The surface this binder covers is mostly small and greasy. Leucines and alanines on helical stretches make up much of it, glutamines and a few charged residues are scattered among them, and a loop segment runs along one side. It belongs to a DUF1844 domain-containing protein from a Myxococcales bacterium; DUF marks a domain of unknown function. The binder is a nanobody, a single antibody domain that reaches its target largely through three loops, CDR1, CDR2 and CDR3.

Every structure and every outcome below is computed from models and interface scores; none is measured at the bench.

Target sequence: MTDQSKTKKSEGSSIDFSGFVLSLAQSAAIDLGDAPHKDTGKVERDLPQAKQTIDILHLLRAKTQGNLDGDETRLLDGLLYQLQISFVEAQQLKK

Starting binder sequence: QVQLQESGGGLVQPGGSLRLSCAASGTLSPFIILGWYRQAPGKERELVASIIYGSEPGYAESVEGRFTISRDNVKNTLYLQMNSLKPEDTAMYYCRDKSGRSWGQGTQVTVSS

Predicted structure:
Amino acid sequence: MTDQSKTKKSEGSSIDFSGFVLSLAQSAAIDLGDAPHKDTGKVERDLPQAKQTIDILHLLRAKTQGNLDGDETRLLDGLLYQLQISFVEAQQLKK
Amino acid sequence: QVQLQESGGGLVQPGGSLRLSCAASGTLSPFIILGWYRQAPGKERELVASIIYGSEPGYAESVEGRFTISRDNVKNTLYLQMNSLKPEDTAMYYCRDKSGRSWGQGTQVTVSS
């Protein structure tokens, strides 16, 4: 029926769920100061933007519950855990 | 808990190369955000390179094109290949995952004639 055909990871897709999640995690890491900006190589924090991206990842986890394979689940959960810890650490830094 | 220990530093001439290693005491999550940092005397620690498994590595402007970060999940080791070293690369180098909160002892890199 409708949801079963959409819950499986499609081979040959131009983007898969893991790639999408990794791209978001990279954006959050940049905004947390955990990765350099790709264009400039500079390290700059933008915590409001980082929070927004982390919230999107939480939303994705909620909306995909029960529909991810083991690798996708481990990826999303591991990245969210690490990003949340980094966000808390970044909030504690003084300007 | 996973602990990280740096090694591979040393004295090298300008233009030389070194490969730093960061050994983990246990299995690294393939999705850990990992980085190499450095601190020269009297300066703040700065991010040099970072990697998230499955993503393209990121490099600070000062090292782009000269340094390569990589990881070996079988050996649970993070590497930093440093080529074309300059005196301004002289610093104590540290590896870190962001789930750990304390810094290790680091490994000293000295680039001098």

Residues are numbered sequentially along each chain, not by an antibody scheme. In the starting model, CDR1 lies against target R74, L75, L79, Q82 and L83, CDR2 against A25-side residues such as Q26 and loop residue A35, and CDR3 against D34, S86 and E89. Two framework residues help: binder L47 packs on target D34, A35, P36 and V43, and binder E61 pairs backbone to backbone with target G41. Each trial edits the running best, which at first is the starting design.

## Trial 1: R96Y

The edit is R96Y, in CDR3. R96 forms a salt bridge with target E89. The R96Y variant is thought to leave this binder less able to bind the target, so R96 stays. In the model, Y96 only grazes E89, and the contacts I32 and I33 make with target Q82 disappear, while F31 gains G78 and R101 gains E89. A likely reason is charge: tyrosine cannot pair with the acidic E89 as arginine does.

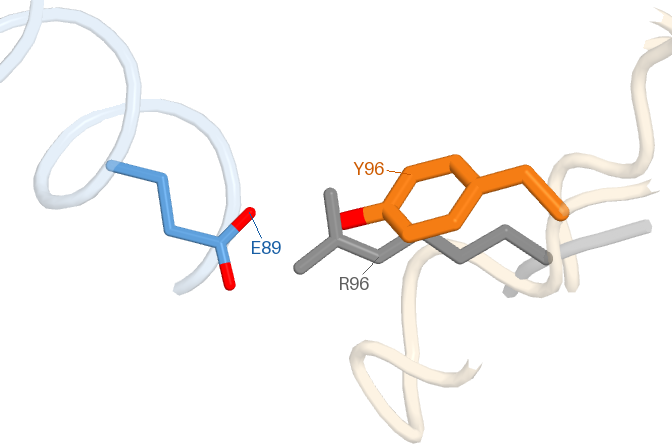
Close-up of R96Y, with the old side chain gray, the new one orange and target residue E89 blue. In every panel, a dashed line is a polar contact in that particular model; the discussion ignores those that don't recur across predictions.

## Trial 2: I33V and I52L

The edits are I33V in CDR1 and I52L in CDR2. I33 packs on target L83 and its backbone hydrogen-bonds to Q82; I52 packs on Q26. Following I33V and I52L, the binder–target complex shows roughly unchanged predicted binding, and the running best stands. V33 keeps only a faint contact with D34, whereas L52 now packs on Q26, A29 and A35. The likely reading is a trade: less greasy contact at 33, more at 52.

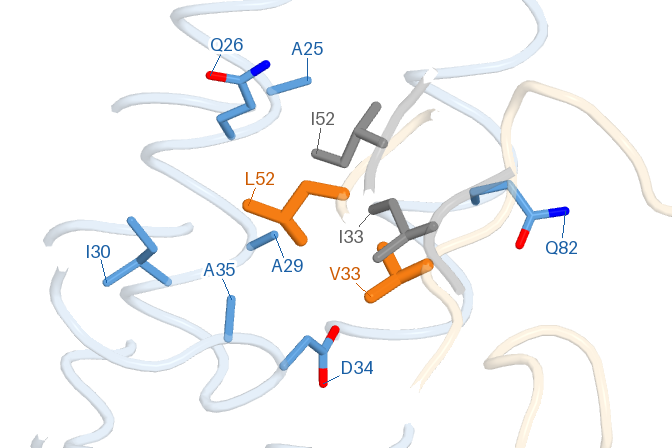
Close-up of I33V and I52L, with target residues A25, Q26, A29, I30, D34, A35 and Q82.

## Trial 3: I33L and S50R

The edits are I33L in CDR1 and S50R in CDR2. I33 has the L83 packing and Q82 backbone bond described above; S50 packs on target A35. By prediction, the I33L and S50R pair strongly weakens binding to the target, and neither edit is kept. The model finds no placement it can trust, so there are no new contacts to read. Arginine is far larger than serine and charged, which probably suits the spot beside small A35 poorly, but the pair does not separate the two edits.

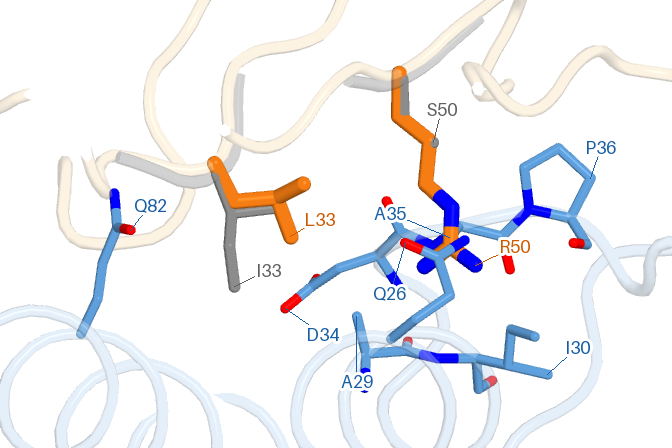
Close-up of I33L and S50R, the variant laid onto the earlier design's pose, with target residues Q26, A29, I30, D34, A35, P36 and Q82.

## Trial 4: I33T and S50E

The edits are I33T and S50E, at the same two positions. I33 still packs on target L83 with its backbone bonded to Q82, and S50 still rests on A35. Against the running best, the I33T and S50E variant is predicted to lose heavily on affinity, and both edits are dropped. Again no reliable placement emerges. Glutamate brings size and negative charge to a site with target D34 nearby, and threonine is more polar than isoleucine; either could contribute, and the trial cannot say which does.

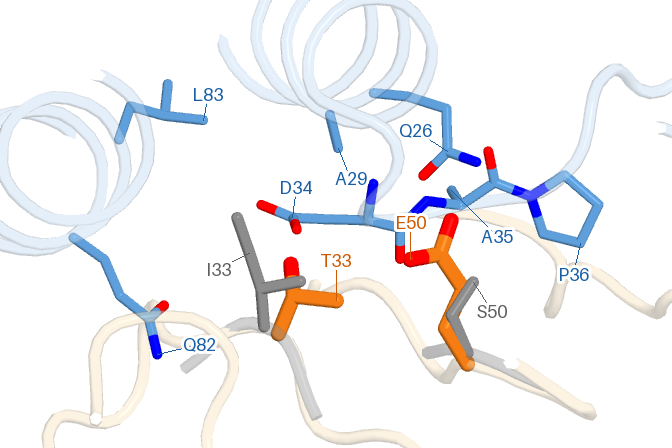
Close-up of I33T and S50E, the variant laid onto the earlier design's pose, with target residues Q26, A29, D34, A35, P36, Q82 and L83.

## Trial 5: I32F and I33P

The edits are I32F and I33P, neighbours in CDR1. I32 packs on target Q82; I33 packs on L83 and holds Q82 through its backbone. Comment attached to I32F and I33P: together they seem to hurt predicted binding, so the running best is unchanged. F32 packs on Y81 and Q82, P33 packs on D34 and Q82, and S55 picks up Q26. The contacts do not explain the drop. The backbone bond to Q82 is gone, but trial 2 loses it too without a clear penalty.

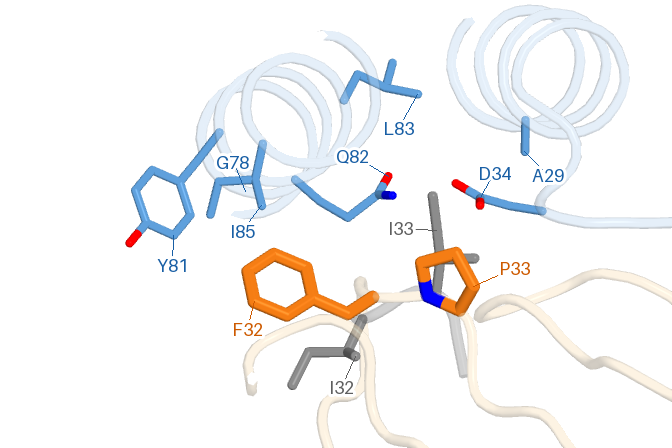
Close-up of I32F and I33P, with target residues A29, D34, G78, Y81, Q82, L83 and I85.

## Trial 6: F31Y and I32S

The edits are F31Y and I32S, also in CDR1. F31 packs on target R74, L75 and L79, and I32 on Q82. The F31Y and I32S variant is thought to leave this binder better able to bind the target; both edits carry forward into a new running best. Y31 packs on R74, L75 and G78, S32 touches Q82 only lightly, and S55 gains packing on Q26. Tyrosine keeps the aromatic ring and adds a polar group, which probably suits a patch that mixes leucine with arginine. The separate share of I32S is unknown.

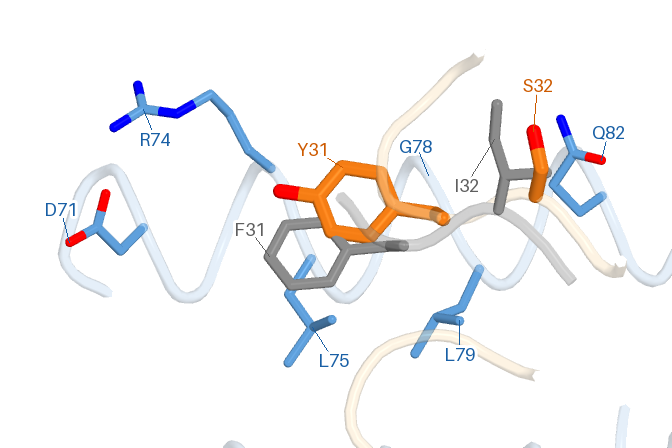
Close-up of F31Y and I32S, with target residues D71, R74, L75, G78, L79 and Q82.

## Trial 7: S50N and S99N

The edits are S50N in CDR2 and S99N in CDR3. S50 packs on target A35, and S99 lies lightly against Q82 and I85. Following S50N and S99N, the binder–target complex shows badly impaired predicted binding, and the serines remain. The model offers no dependable placement. Asparagine is uncharged, so charge cannot be the explanation here; its greater size beside A35 is a plausible one, though S99N may share the blame.

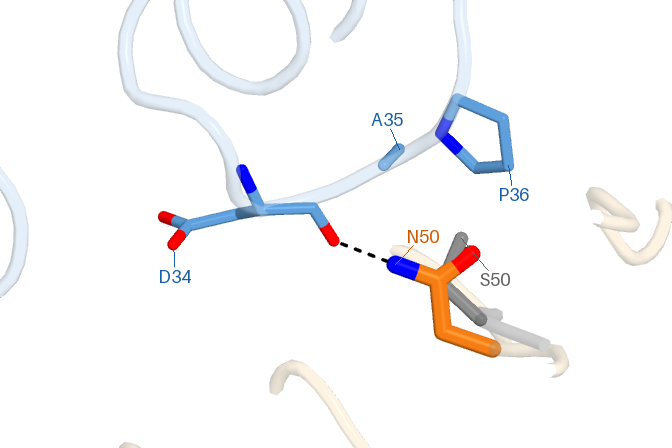
Close-up of S50N, with target residues D34, A35 and P36.

## Trial 8: K98S

The edit is K98S, in CDR3. K98 packs on target D34 and forms salt bridges with D34 and E89. By prediction, K98S strengthens binding to the target, and S98 joins the running best. S98 still packs on D34 and hydrogen-bonds to S86. Y31 adds L79 and S99 adds I85, while the salt bridge between R96 and E89 is lost. The gain despite fewer charge pairs suggests that a small polar side chain fits this spot better than a long charged one. It also suggests that the R96 bridge matters less than trial 1 alone would imply.

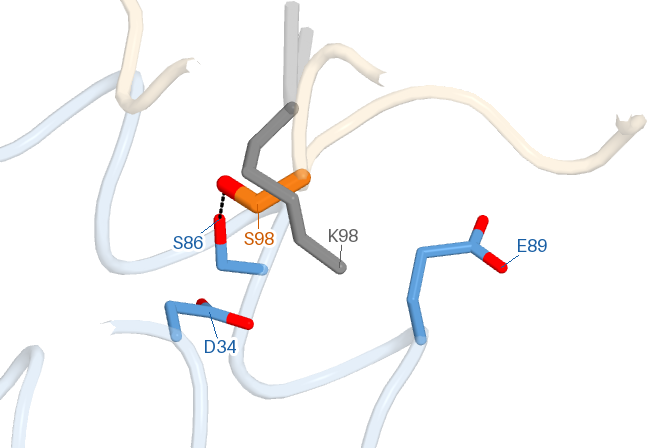
Close-up of K98S, with target residues D34, S86 and E89.

## Trial 9: I33V and Y53T

The edits are I33V in CDR1 and Y53T in CDR2. In the new running best, I33 lightly touches target A29, D34, L83 and S86, and Y53 packs on L75. Against the running best, the I33V and Y53T variant is predicted to lose on affinity, so neither is adopted. V33 packs on D34, but T53 merely brushes L22, L47 loses D34, and S55 loses its hydrogen bond to Q26. Giving up tyrosine's broad aromatic ring is a possible cause, not isolated here.

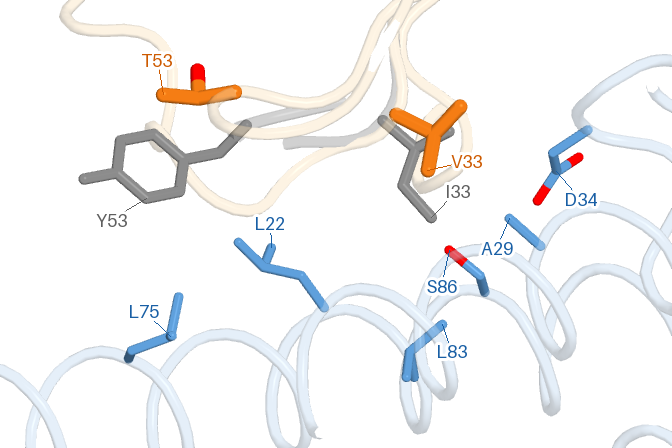
Close-up of I33V and Y53T, with target residues L22, A29, D34, L75, L83 and S86.

## Trial 10: S29H

The edit is S29H, in CDR1. S29 makes only slight contact with target Q82. Comment attached to S29H: seems to hurt binding, by prediction, and S29 is retained. H29 packs on G78, Y81 and Q82, and S50 gains a hydrogen bond to the backbone of D34, while S55 loses its bond to Q26. The new residue touches more of the target than the old one, so the contacts leave this result unexplained.

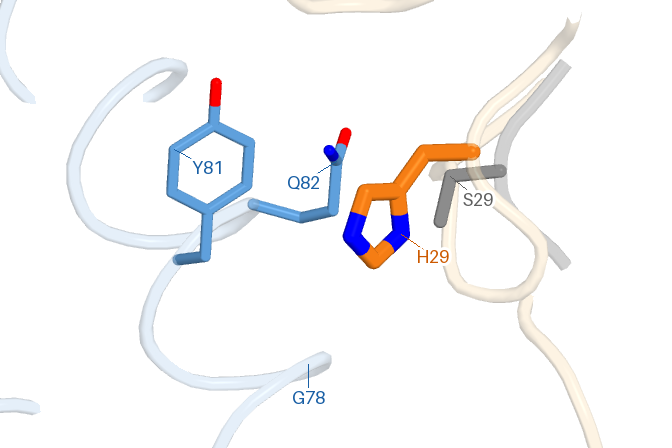
Close-up of S29H, with target residues G78, Y81 and Q82.

## Trial 11: G54A

The edit is G54A, in CDR2. G54 comes close to target L22 without really packing on it. The G54A variant is thought to leave this binder about as able to bind the target, and the running best keeps G54. A54 has no steady contact, while I33 and I52 add A29 and Y53 adds L22. Alanine is only slightly larger than glycine, which fits so small an effect.

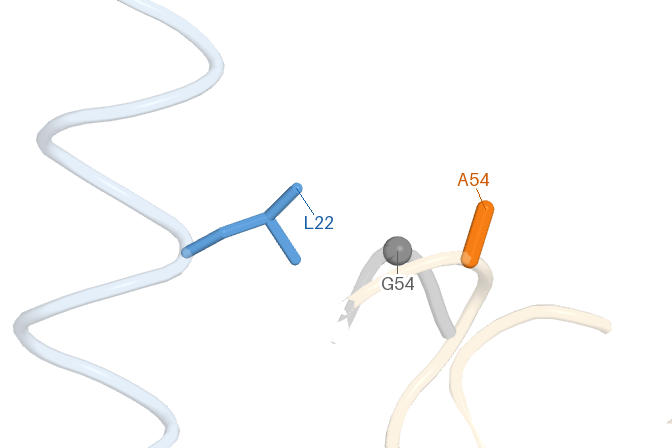
Close-up of G54A, with target residue L22.

## Trial 12: I52L and E56L

The edits are I52L and E56L, both in CDR2. I52 lightly touches target A25, Q26 and L79; E56 sits near K38 with little contact. Following I52L and E56L, the binder–target complex shows improved predicted binding, and both leucines enter the running best. L52 packs on Q26, A29 and A35, and L56 packs on Q26. Y53 shifts from L75 to L22, and Y31 hydrogen-bonds to the backbone of R74. Greasy leucines probably suit this alanine-rich patch, but the gain belongs to the pair.

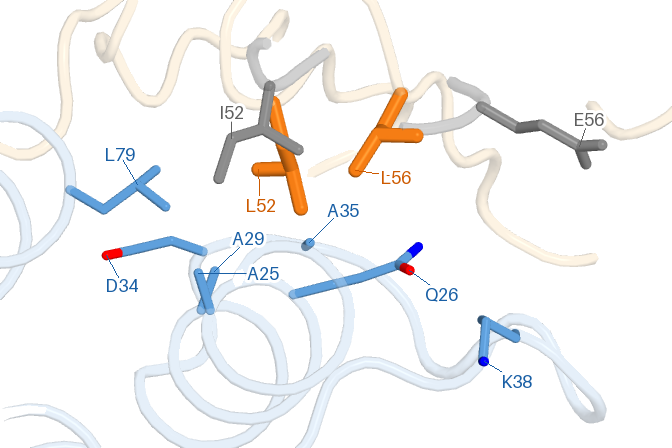
Close-up of I52L and E56L, with target residues A25, Q26, A29, D34, A35, K38 and L79.

## Trial 13: I33V and Y53T

The edits are I33V and Y53T, the pair from trial 9 on the newer background. I33 now packs on target D34 and Q82; Y53 packs on L22, A25 and L79 and hydrogen-bonds to the backbone of A25. By prediction, I33V and Y53T leave binding to the target about unchanged, and the running best keeps I33 and Y53. V33 holds D34 and T53 holds L22. L52 trades A29 and A35 for A25, and L56 adds L22. Greasy contact from the two leucines may make up for the smaller side chains.

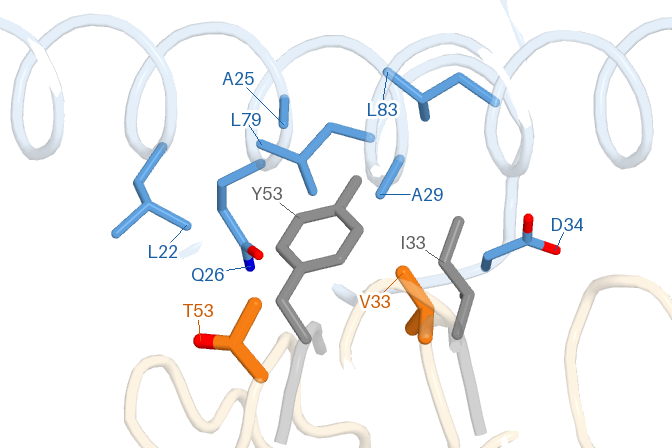
Close-up of I33V and Y53T, with target residues L22, A25, Q26, A29, D34, L79 and L83.

## Trial 14: Y53T and S55V

The edits are Y53T and S55V, both in CDR2. Y53 has the L22, A25 and L79 contacts just described; S55 has no steady target contact. Against the running best, the Y53T and S55V variant roughly ties on predicted affinity, and neither edit is taken up. T53 packs on L22, and V55 only skims it. Y31 loses its hydrogen bond to R74's backbone but packs on that residue instead. Position 55 appears to be marginal to the contact, which fits a near-neutral result.

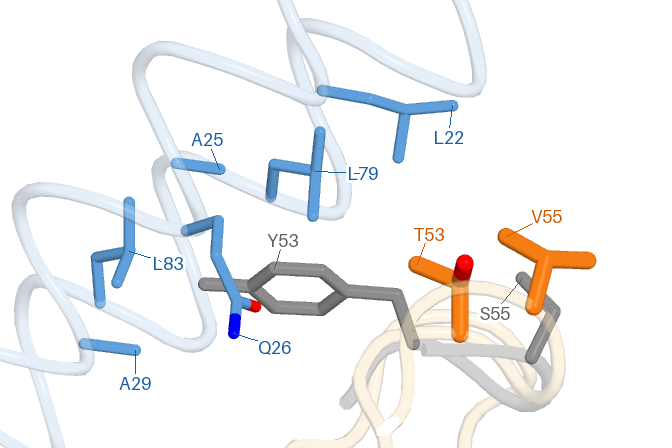
Close-up of Y53T and S55V, with target residues L22, A25, Q26, A29, L79 and L83.

## Trial 15: I33V and R101Y

The edits are I33V in CDR1 and R101Y in CDR3. I33 packs on target D34 and Q82, and R101 packs on E89. Comment attached to I33V and R101Y: together they seem to hurt predicted binding, and both originals stay. V33 keeps D34, Y101 scarcely meets E89, R96 regains its salt bridge with E89, and S98 loses D34. Replacing a positive side chain beside an acidic one is a plausible cause, though the trial does not isolate it.

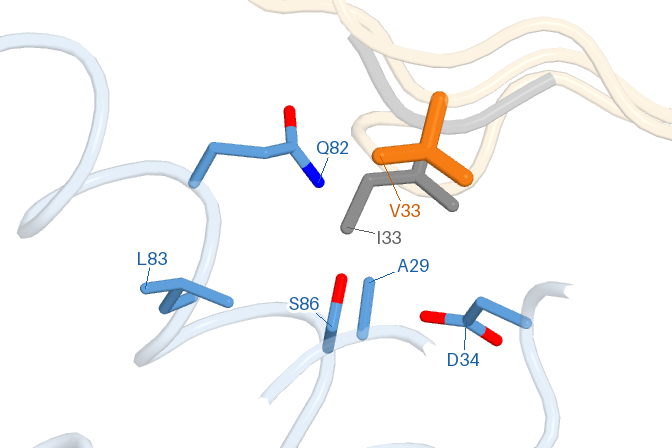
Close-up of I33V, with target residues A29, D34, Q82, L83 and S86.

## Trial 16: S50H and Y53V

The edits are S50H and Y53V, both in CDR2. S50 packs on target A35, while Y53 covers L22, A25 and L79 and bonds to the backbone of A25. The S50H and Y53V variant is thought to leave this binder far less able to bind the target, and it is set aside. The modelled binder sits differently: H50 packs on L22 and L75, and V53 on D34 and A35. Histidine is probably too bulky for serine's place beside A35, though losing tyrosine may also count.

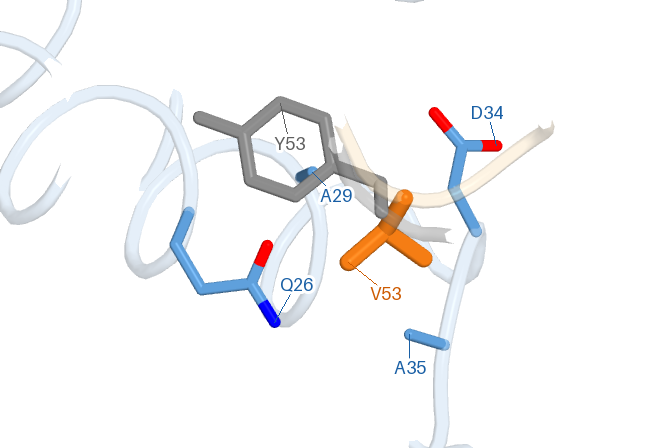
Close-up of Y53V, the old binder laid onto the new pose, with target residues Q26, A29, D34 and A35.

## Trial 17: G100S

The edit is G100S, in CDR3. G100 only just reaches target E89. Following G100S, the binder–target complex shows impaired predicted binding, and G100 stays. S100 has no steady contact; R96 regains its salt bridge with E89 and R101 adds I85, but S98 loses both D34 and S86. Glycine is the most flexible residue, so a side chain here may disturb the loop that positions S98.

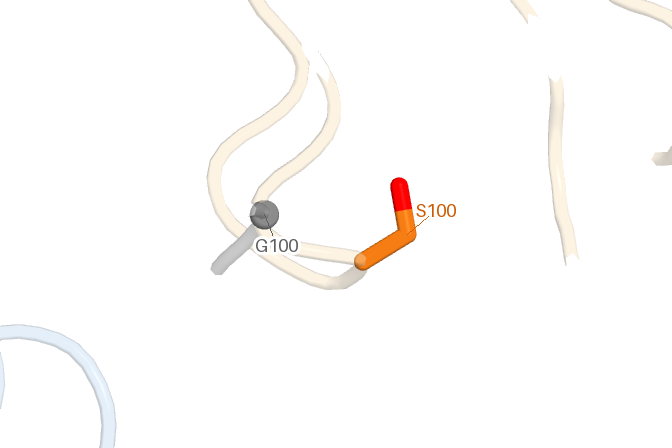
Close-up of G100S, the old binder laid onto the new pose, with no target residue close enough to be drawn.

## The design that stands

The overall best is the running best set in trial 12. It carries F31Y, I32S, I52L, E56L and K98S, and is predicted to bind far better than the start.

Final binder sequence: QVQLQESGGGLVQPGGSLRLSCAASGTLSPYSILGWYRQAPGKERELVASILYGSLPGYAESVEGRFTISRDNVKNTLYLQMNSLKPEDTAMYYCRDSSGRSWGQGTQVTVSS

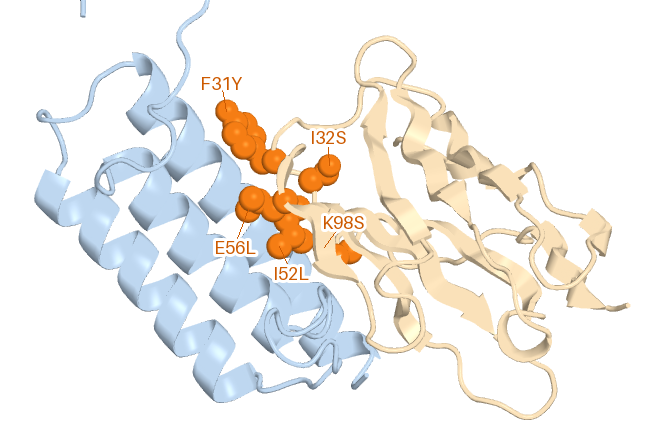
The whole final complex, target pale blue and binder pale orange, with the side chains that differ from the start shown as orange spheres.

## What this target wants from a binder

The predictions favor greasy and aromatic side chains over the target's leucines and alanines. Y31 serves L75, G78 and L79; L52 serves Q26, A29 and A35; L56 adds Q26. These came in pairs, so their separate shares stay open. Y53 covers L22, A25 and L79, yet threonine there costs little once both leucines are present.

Position 50 calls for something small beside A35. Arginine, glutamate, asparagine and histidine all coincide with large predicted losses, always alongside a second edit. At 33, isoleucine is the safe choice: valine appears in two near-ties and two losses, while leucine, threonine and proline appear only in losing pairs.

In CDR3, the predictions favor a small polar residue at 98, near D34 and S86, and glycine at 100. Arginine is favored over tyrosine at 96, although its salt bridge with E89 is absent from the final model, and probably at 101, next to E89. The framework contacts of L47 and E61 persist but are never tested. What to avoid is bulk at 50, a long charged side chain at 98, and the assumption that more contacts mean better binding: S29H gains contacts and still loses.